# A nanobody against a Clostridiaceae PRD domain-containing protein

A negatively charged glutamate sits beside a methionine, leucines and an isoleucine at a mostly helical site on the target, a PRD domain-containing protein from Clostridiaceae. The binder is a 125-residue nanobody. Nothing here is measured: the structures are predicted, and every effect on binding is a computational judgment of the modelled interface.

Target sequence: MEYLNLIKNNLKIDGNKLKDIEKDIEHVNSVLVKYNINFEDHFAISFWNHIISFIDRAKNNEFVDVLGEDMVSELSEDAIKIAIELFSDIFTRYGREQNLSEIYLVSIHIQVAKQNL

Starting nanobody: QVQLQESGGGLVQAGGSLRLSCAASGHTSSILGVGWFRQAPGKEREFVGAIYVRVGITSYADSVKDRFTISRDNAKNTVYLEMNNLKPEDTAVYYCAAGRRLRALGPNENDYDYWGQGTQVTVSS

The predicted pose of the binder on its target:
């Protein structure tokens, strides 16, 4: 599993913590595979850092603040739809309502990845 | 309104390292991208690299790729430029710039709404 090695080798994450969130990580990867989303290595590192930080925020009910309209207006519908699928089961797993700002932030990662294709 | 202040410039020998800081104040929640630009004497200002501060995505000019690293500390509203293996051709005034839109990750100066006053970096051989 190439993405697990990237996480272990490049992110400062405890092995117990990684095991604890393993199902969330596997789900995120399955969505990336489903939509054929591929990252160059340094983009992949940024993406997985974001995912791990998001899972921590979801566990702690500490979601990001509302984003500016200018940034949101530039996000593509495709990126947003993929981002919803990335996060919807994670929101449910931690008993949280869907947070649009978190969806929009991860959409940036998806949009950058699609532009490089 | 956003104010940007660069710091950390100075004189360094070739092969050395230096870290620049860009501290932001004011309405910083509106900022998405922070870019670094530089202007050597007698040359046009050129893009060095940028970061999306909310998500950590970075982009770099080819000339500094693998030598320079951009990072952020959102708690301090500060972006850093770590410069390693410095060369005399890296001598320039370095500027940070901030933009509110997704285009504020690239080389186009018009995509950045706010600019710092610059800090001098001199690399001696």
């Amino acid at each position: 599993m190439e993405y697990l090695n990237l996480i272990k080798n490049n992110l400062k994450i405890d092995g117990n913590k990684l095991k604890d969130i393993e199902k969330d990580i596997e789900h995120v990867n399955s969505v990336l595979v489903k939509y054929n989303i591929n990252f160059e290595d340094h983009f992949a590192i940024s993406f997985w850092n974001h995912i791990i930080s998001f899972i921590d925020r979801a566990k702690n009910n500490e979601f990001v603040d509302v984003l500016g309209e200018d940034m949101v207006s530039e996000l593509s519908e495709d990126a947003i739809k993929i981002a919803i699928e990335l996060f919807s089961d994670i929101f449910t797993r931690y008993g949280r309502e869907q947070n649009l700002s978190e969806i929009y932030l991860v959409s940036i990662h998806i949009q950058v990845a699609k532009q490089n294709l | 309104q956003v104010q940007l202040q660069e710091s950390g410039g100075g004189l360094v020998q070739a092969g050395g390292s230096l870290r620049l800081s860009c501290a932001a104040s004011g309405h910083t929640s509106s900022i998405l991208g922070v870019g670094w630009f530089r202007q050597a004497p007698g040359k046009e200002r050129e893009f060095v690299g940028a970061i999306y501060v909310r998500v950590g995505i970075t982009s770099y000019a080819d000339s500094v790729k693998d030598r320079f690293t951009i990072s952020r500390d959102n708690a301090k509203n500060t972006v850093y430029l770590e410069m390693n293996n410095l060369k005399p051709e890296d001598t320039a005034v370095y500027y940070c710039a901030a933009g509110r839109r997704l285009r504020a990750l690239g080389p186009n100066e018009n995509d950045y709404d706010y600019w710092g006053q610059g800090t001098q970096v001199t690399v001696s051989s």

Residues are numbered sequentially along each chain, not by an antibody scheme. In the starting model, the binder's CDR1 places L32 against the target's M71. CDR2 uses Y52, V55 and I57 to cover the target's F43, L105, I108, H109 and V112. In CDR3, R100 forms a salt bridge with the target's D70, R101 and R103 pair with its E74, and L102 lies beside that glutamate. Each variant is made from the best design so far and compared with it.

1. What does L102I do in CDR3? The variant ranks lower and is dropped. The binder's L102 rests against the target's M71, E74, L75 and I108, and its backbone hydrogen-bonds to E74. With isoleucine, the binder cannot be placed reliably, so there are no new contacts to compare. Isoleucine branches next to the backbone, which may suit this spot poorly despite its similar size.

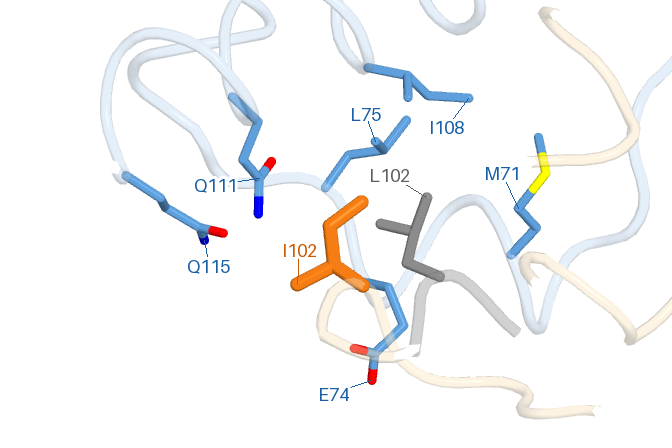
L102I near the target's M71, E74, L75 and I108, with the old side chain gray, the new one orange and target residues blue. These views use one predicted model apiece and draw its polar contacts as dashes; some don't hold up in repeat predictions, and the text doesn't count them.

2. How does R54Y fare in CDR2? It ranks higher and becomes the best design so far. The arginine only grazes the target's V64, D65, L67 and L105, whereas the tyrosine settles against L67 and M71. A broad ring plausibly covers these nonpolar side chains better than a flexible, charged arm. Elsewhere, the binder's L32 gains the target's E74 and Y52 gains V112, while I57 loses I108 and V112, and the salt bridge from R100 to D70 disappears.

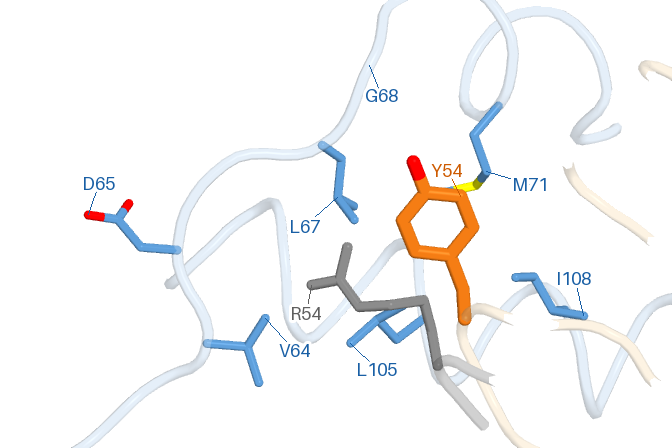
R54Y with the target's V64, D65, L67, M71 and L105.

3. What follows from Y52L, also in CDR2? This variant ranks higher and is carried forward with Y54. The tyrosine at 52 lies against the target's I108 and V112, which the leucine only brushes. Meanwhile the binder's own L105, in CDR3, picks up V112. The smaller side chain may let CDR3 approach, though the contacts alone do not establish why the design improves.

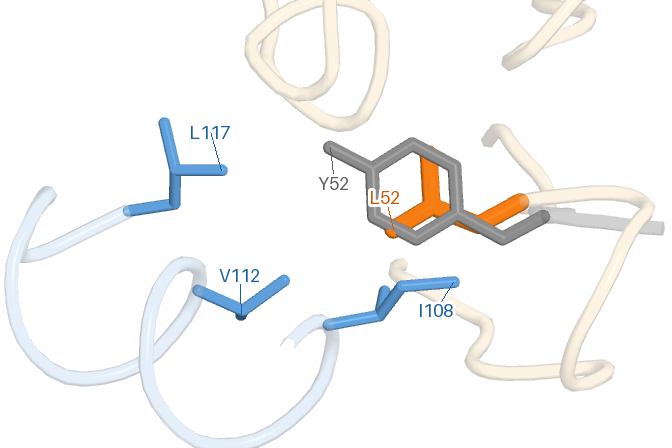
Y52L beside the target's I108, V112 and L117.

4. With L52 in place, what is the effect of Y54R? The ranking falls far lower, and Y54 stays. By now the tyrosine spans the target's L67, M71 and L105, and arginine retains only M71. This agrees with the earlier swap in the opposite direction and suggests that covering the whole hydrophobic patch matters.

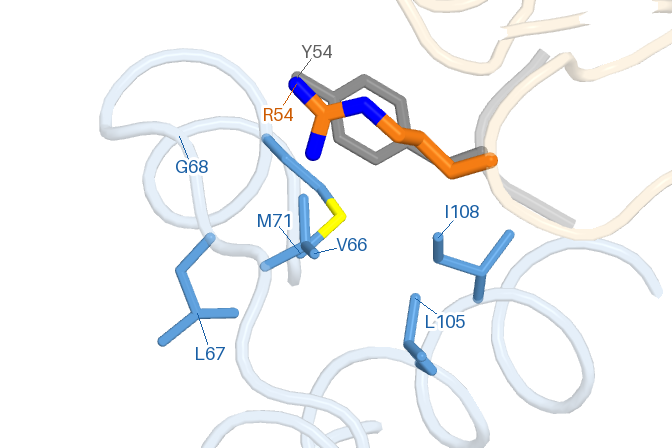
Y54R with the target's L67, M71, L105 and I108.

5. Does E109P in CDR3 change the ranking? It comes out about level and is not kept. Neither the glutamate nor the proline makes a lasting contact with the target. Removing a charge and restricting the backbone here has no evident effect on predicted binding.

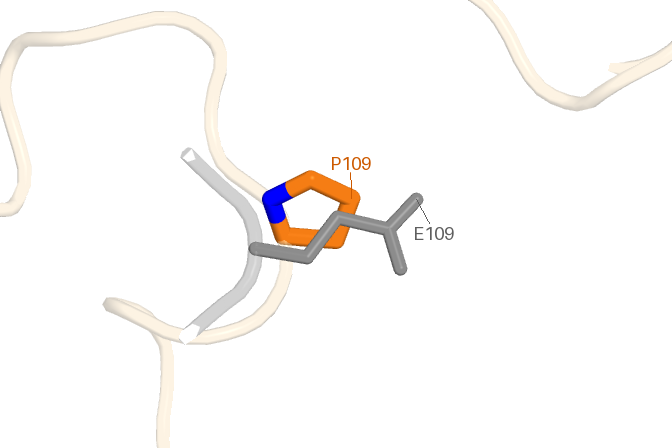
E109P in the binder, with no target residue close enough to draw.

6. Where does Y54N land? It ranks far lower, so the tyrosine remains. In place of the ring's contacts with the target's L67, M71 and L105, asparagine only skims M71, L105 and I108. Its short, polar side chain probably offers too little reach and too little nonpolar surface.

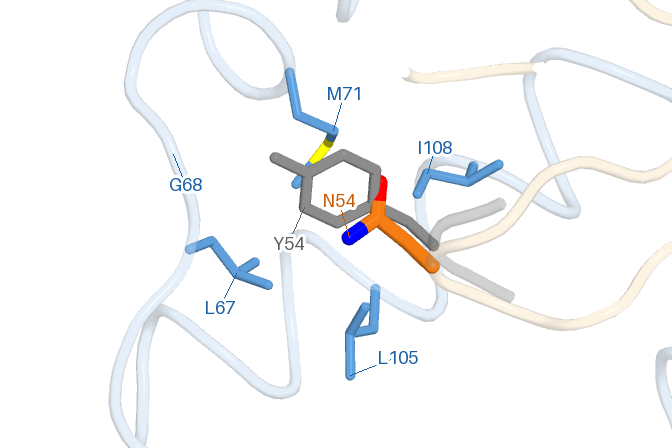
Y54N among the target's L67, M71, L105 and I108.

7. What happens with S29K+Y54M, in CDR1 and CDR2? The pair ranks lower and is set aside. Lysine at 29, like serine, stays at the fringe of the target's D70, with no salt bridge. Methionine at 54 keeps the target's M71 and L105 but exchanges L67 for V66. The drop is milder than with arginine or asparagine at 54, as might be expected of a long hydrophobic side chain, but the effects of the two mutations cannot be separated.

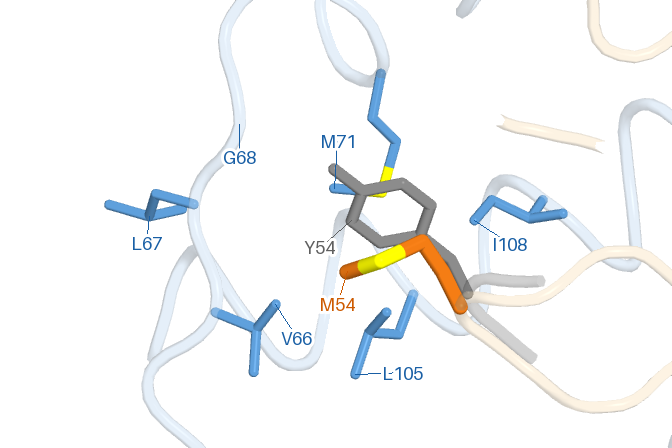
Y54M, from S29K+Y54M, with the target's V66, L67, M71 and L105.

8. How does L102M compare? It ranks about the same, and leucine is retained. In the current model L102 contacts the target's E74, I108 and Q111. Methionine keeps E74 and I108 and trades Q111 for L75. Like leucine, and unlike the isoleucine tried in the starting design, it has no branch next to the backbone, which may be why it is tolerated.

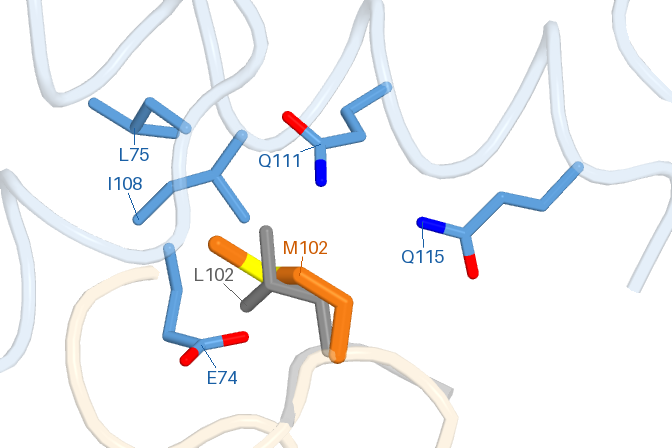
L102M with the target's E74, L75, I108 and Q111.

9. What does I57R bring to CDR2? The variant ranks lower and is not adopted. Isoleucine sits against the target's F43 and H109. Arginine keeps F43, loses H109 and hydrogen-bonds to the backbone of the target's L117, and the binder docks differently. A compact hydrophobic residue seems to suit this spot better, although the altered pose makes it hard to blame any single contact.

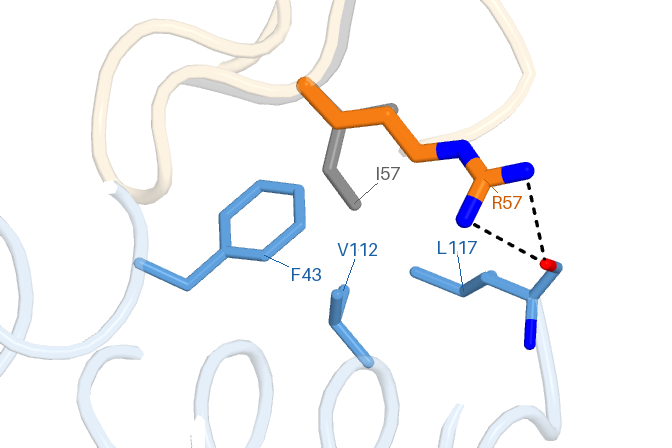
I57R near the target's F43, V112 and L117, with the old binder laid onto the new pose.

10. What is the result of Y54V? It ranks far lower, leaving the best design so far unchanged. Valine gives up the tyrosine's contact with the target's L67 and comes only lightly against M71, L105 and I108, much as asparagine does. Being hydrophobic is apparently not enough at 54: the side chain must also be large enough to span the patch.

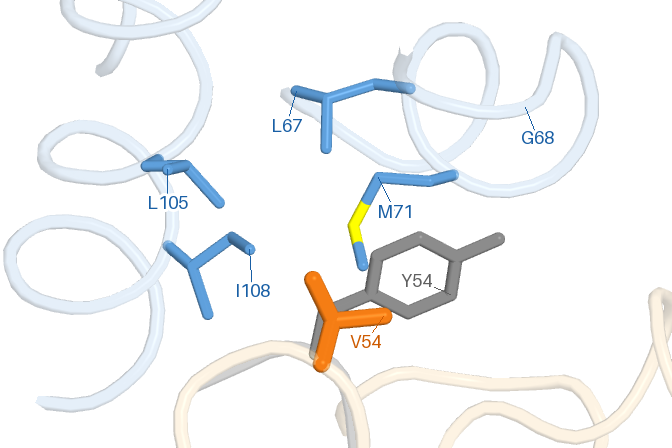
Y54V with the target's L67, M71, L105 and I108.

11. How does L52I perform? The ranking hardly moves, and L52 stays. Leucine is in marginal contact with the target's I108 and V112, and isoleucine with I108 alone. With so little contact, the exact branching of an aliphatic side chain seems unimportant here.

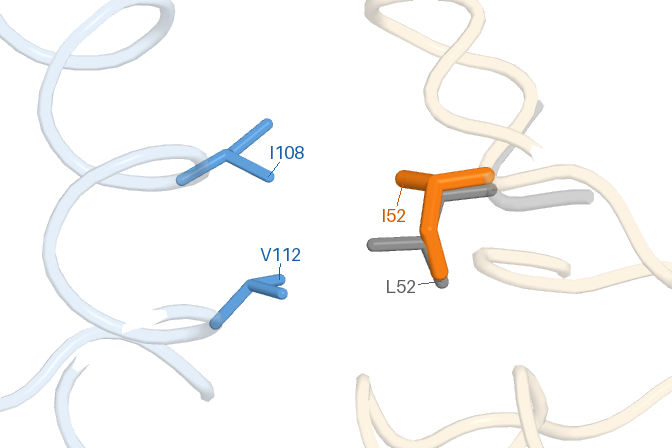
L52I beside the target's I108 and V112.

12. What does S29R do in CDR1? It ranks level with the best design so far and is not carried forward. Serine is just within reach of the target's D70, and arginine brushes L67, G68 and D70. A positive charge near an aspartate could form a salt bridge, but none appears, just as none did with lysine.

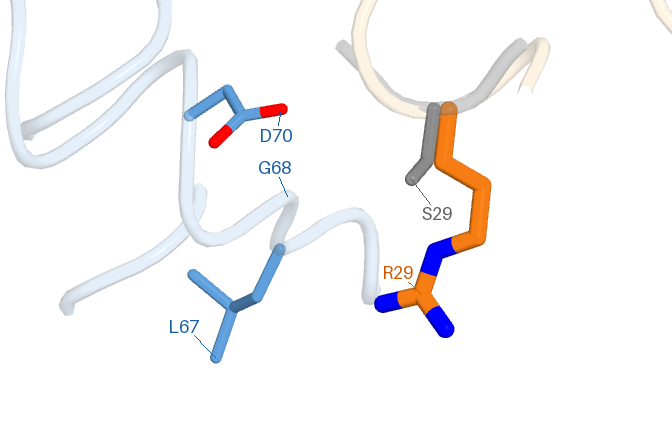
S29R near the target's L67, G68 and D70.

13. How does L105P+E109P fare in CDR3? It ranks higher, and both prolines join the best design so far. The binder's L105 contacts the target's F43, V112 and L117, whereas P105 keeps only F43. Position 109 remains out of contact. Elsewhere, the binder's S29 gains a hydrogen bond to the target's D70, and the backbone of L102 gains one to Q115. E109P alone made no difference on this same background, which points to L105P, acting by itself or with its partner. Proline restricts the backbone and may hold the loop in a shape that favors these bonds.

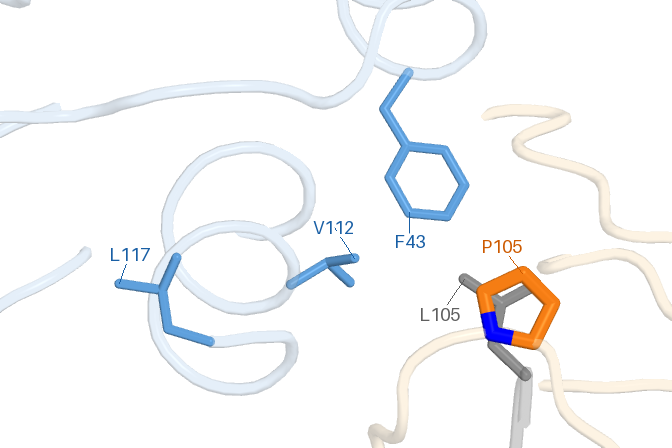
L105P, from L105P+E109P, with the target's F43, V112 and L117.

14. What comes of S30Y+R101E, in CDR1 and CDR3? The combination ranks far lower and is discarded. Beforehand, the binder's S30 is at the edge of the target's D70, and R101 forms a salt bridge with E74. Afterwards, the prediction settles on no dependable arrangement of the complex. Putting a glutamate opposite E74 would turn attraction into repulsion, a likely cause, but the bulky tyrosine at 30 could also contribute.

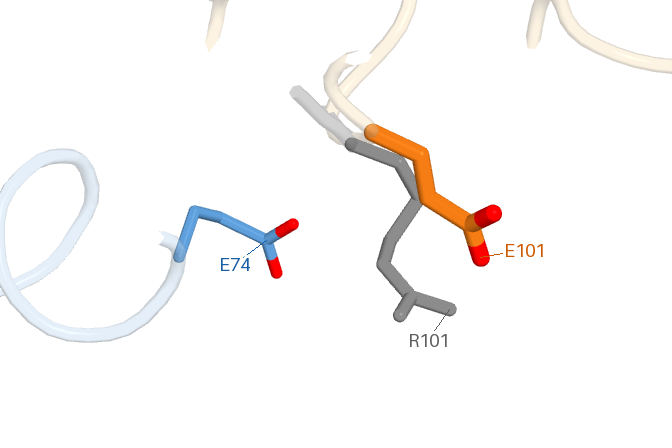
R101E, from S30Y+R101E, and the target's E74, with the variant laid onto the earlier design's pose.

15. What is the effect of N110D in CDR3? The variant ranks about the same and is not kept. Neither asparagine nor aspartate engages the target steadily, so the added charge has no obvious partner. The binder's Y54 loses its contact with the target's L105, with no clear cost in rank.

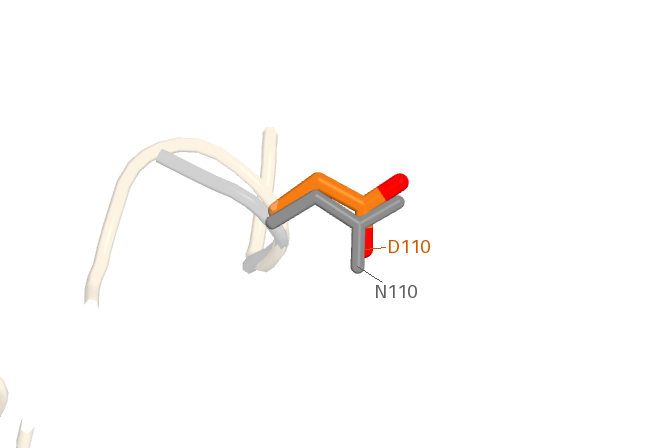
N110D in the binder, with no target residue near enough to draw.

The best design overall carries Y52L+R54Y+L105P+E109P. It ranks far higher than the starting nanobody, and its interface is predicted with confidence.

Final nanobody: QVQLQESGGGLVQAGGSLRLSCAASGHTSSILGVGWFRQAPGKEREFVGAILVYVGITSYADSVKDRFTISRDNAKNTVYLEMNNLKPEDTAVYYCAAGRRLRAPGPNPNDYDYWGQGTQVTVSS

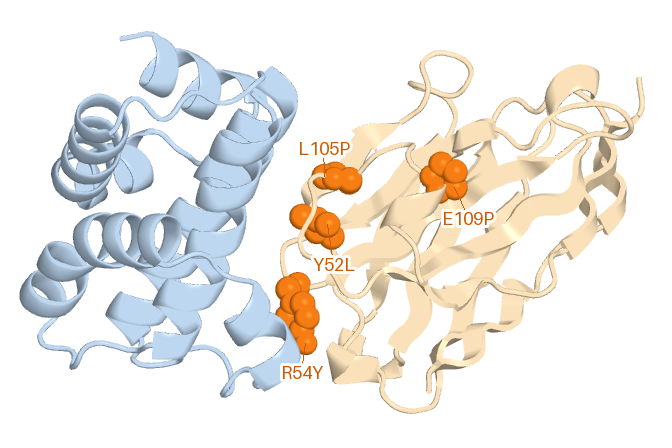
The whole final complex, with the target pale blue, the binder pale orange and the side chains that differ from the start as orange spheres.

For this target, the predictions favor hydrophobic coverage with polar contacts alongside it. The clearest preference is at binder position 54, for a large ring such as tyrosine across the target's L67, M71 and L105. Binder V55 covers the target's L105, I108 and H109, and I57 meets F43 and H109, where isoleucine is preferred to arginine. At binder position 52, leucine does better than tyrosine, and isoleucine serves about equally.

Around the target's E74, the models favor keeping the binder's R101 salt bridge and a leucine or methionine at 102. The backbone of L102 hydrogen-bonds to E74 and Q115, while L32 lies against M71 and E74. Proline at binder position 105, tested only alongside P109, rests against the target's F43. The binder's H27 and S29 hydrogen-bond to the target's D70.

The predictions argue against small or charged residues at binder position 54, isoleucine at 102, arginine at 57 and the combination S30Y+R101E. Arginine at 29 and the single mutations tried at the non-contacting positions 109 and 110 offer no predicted gain.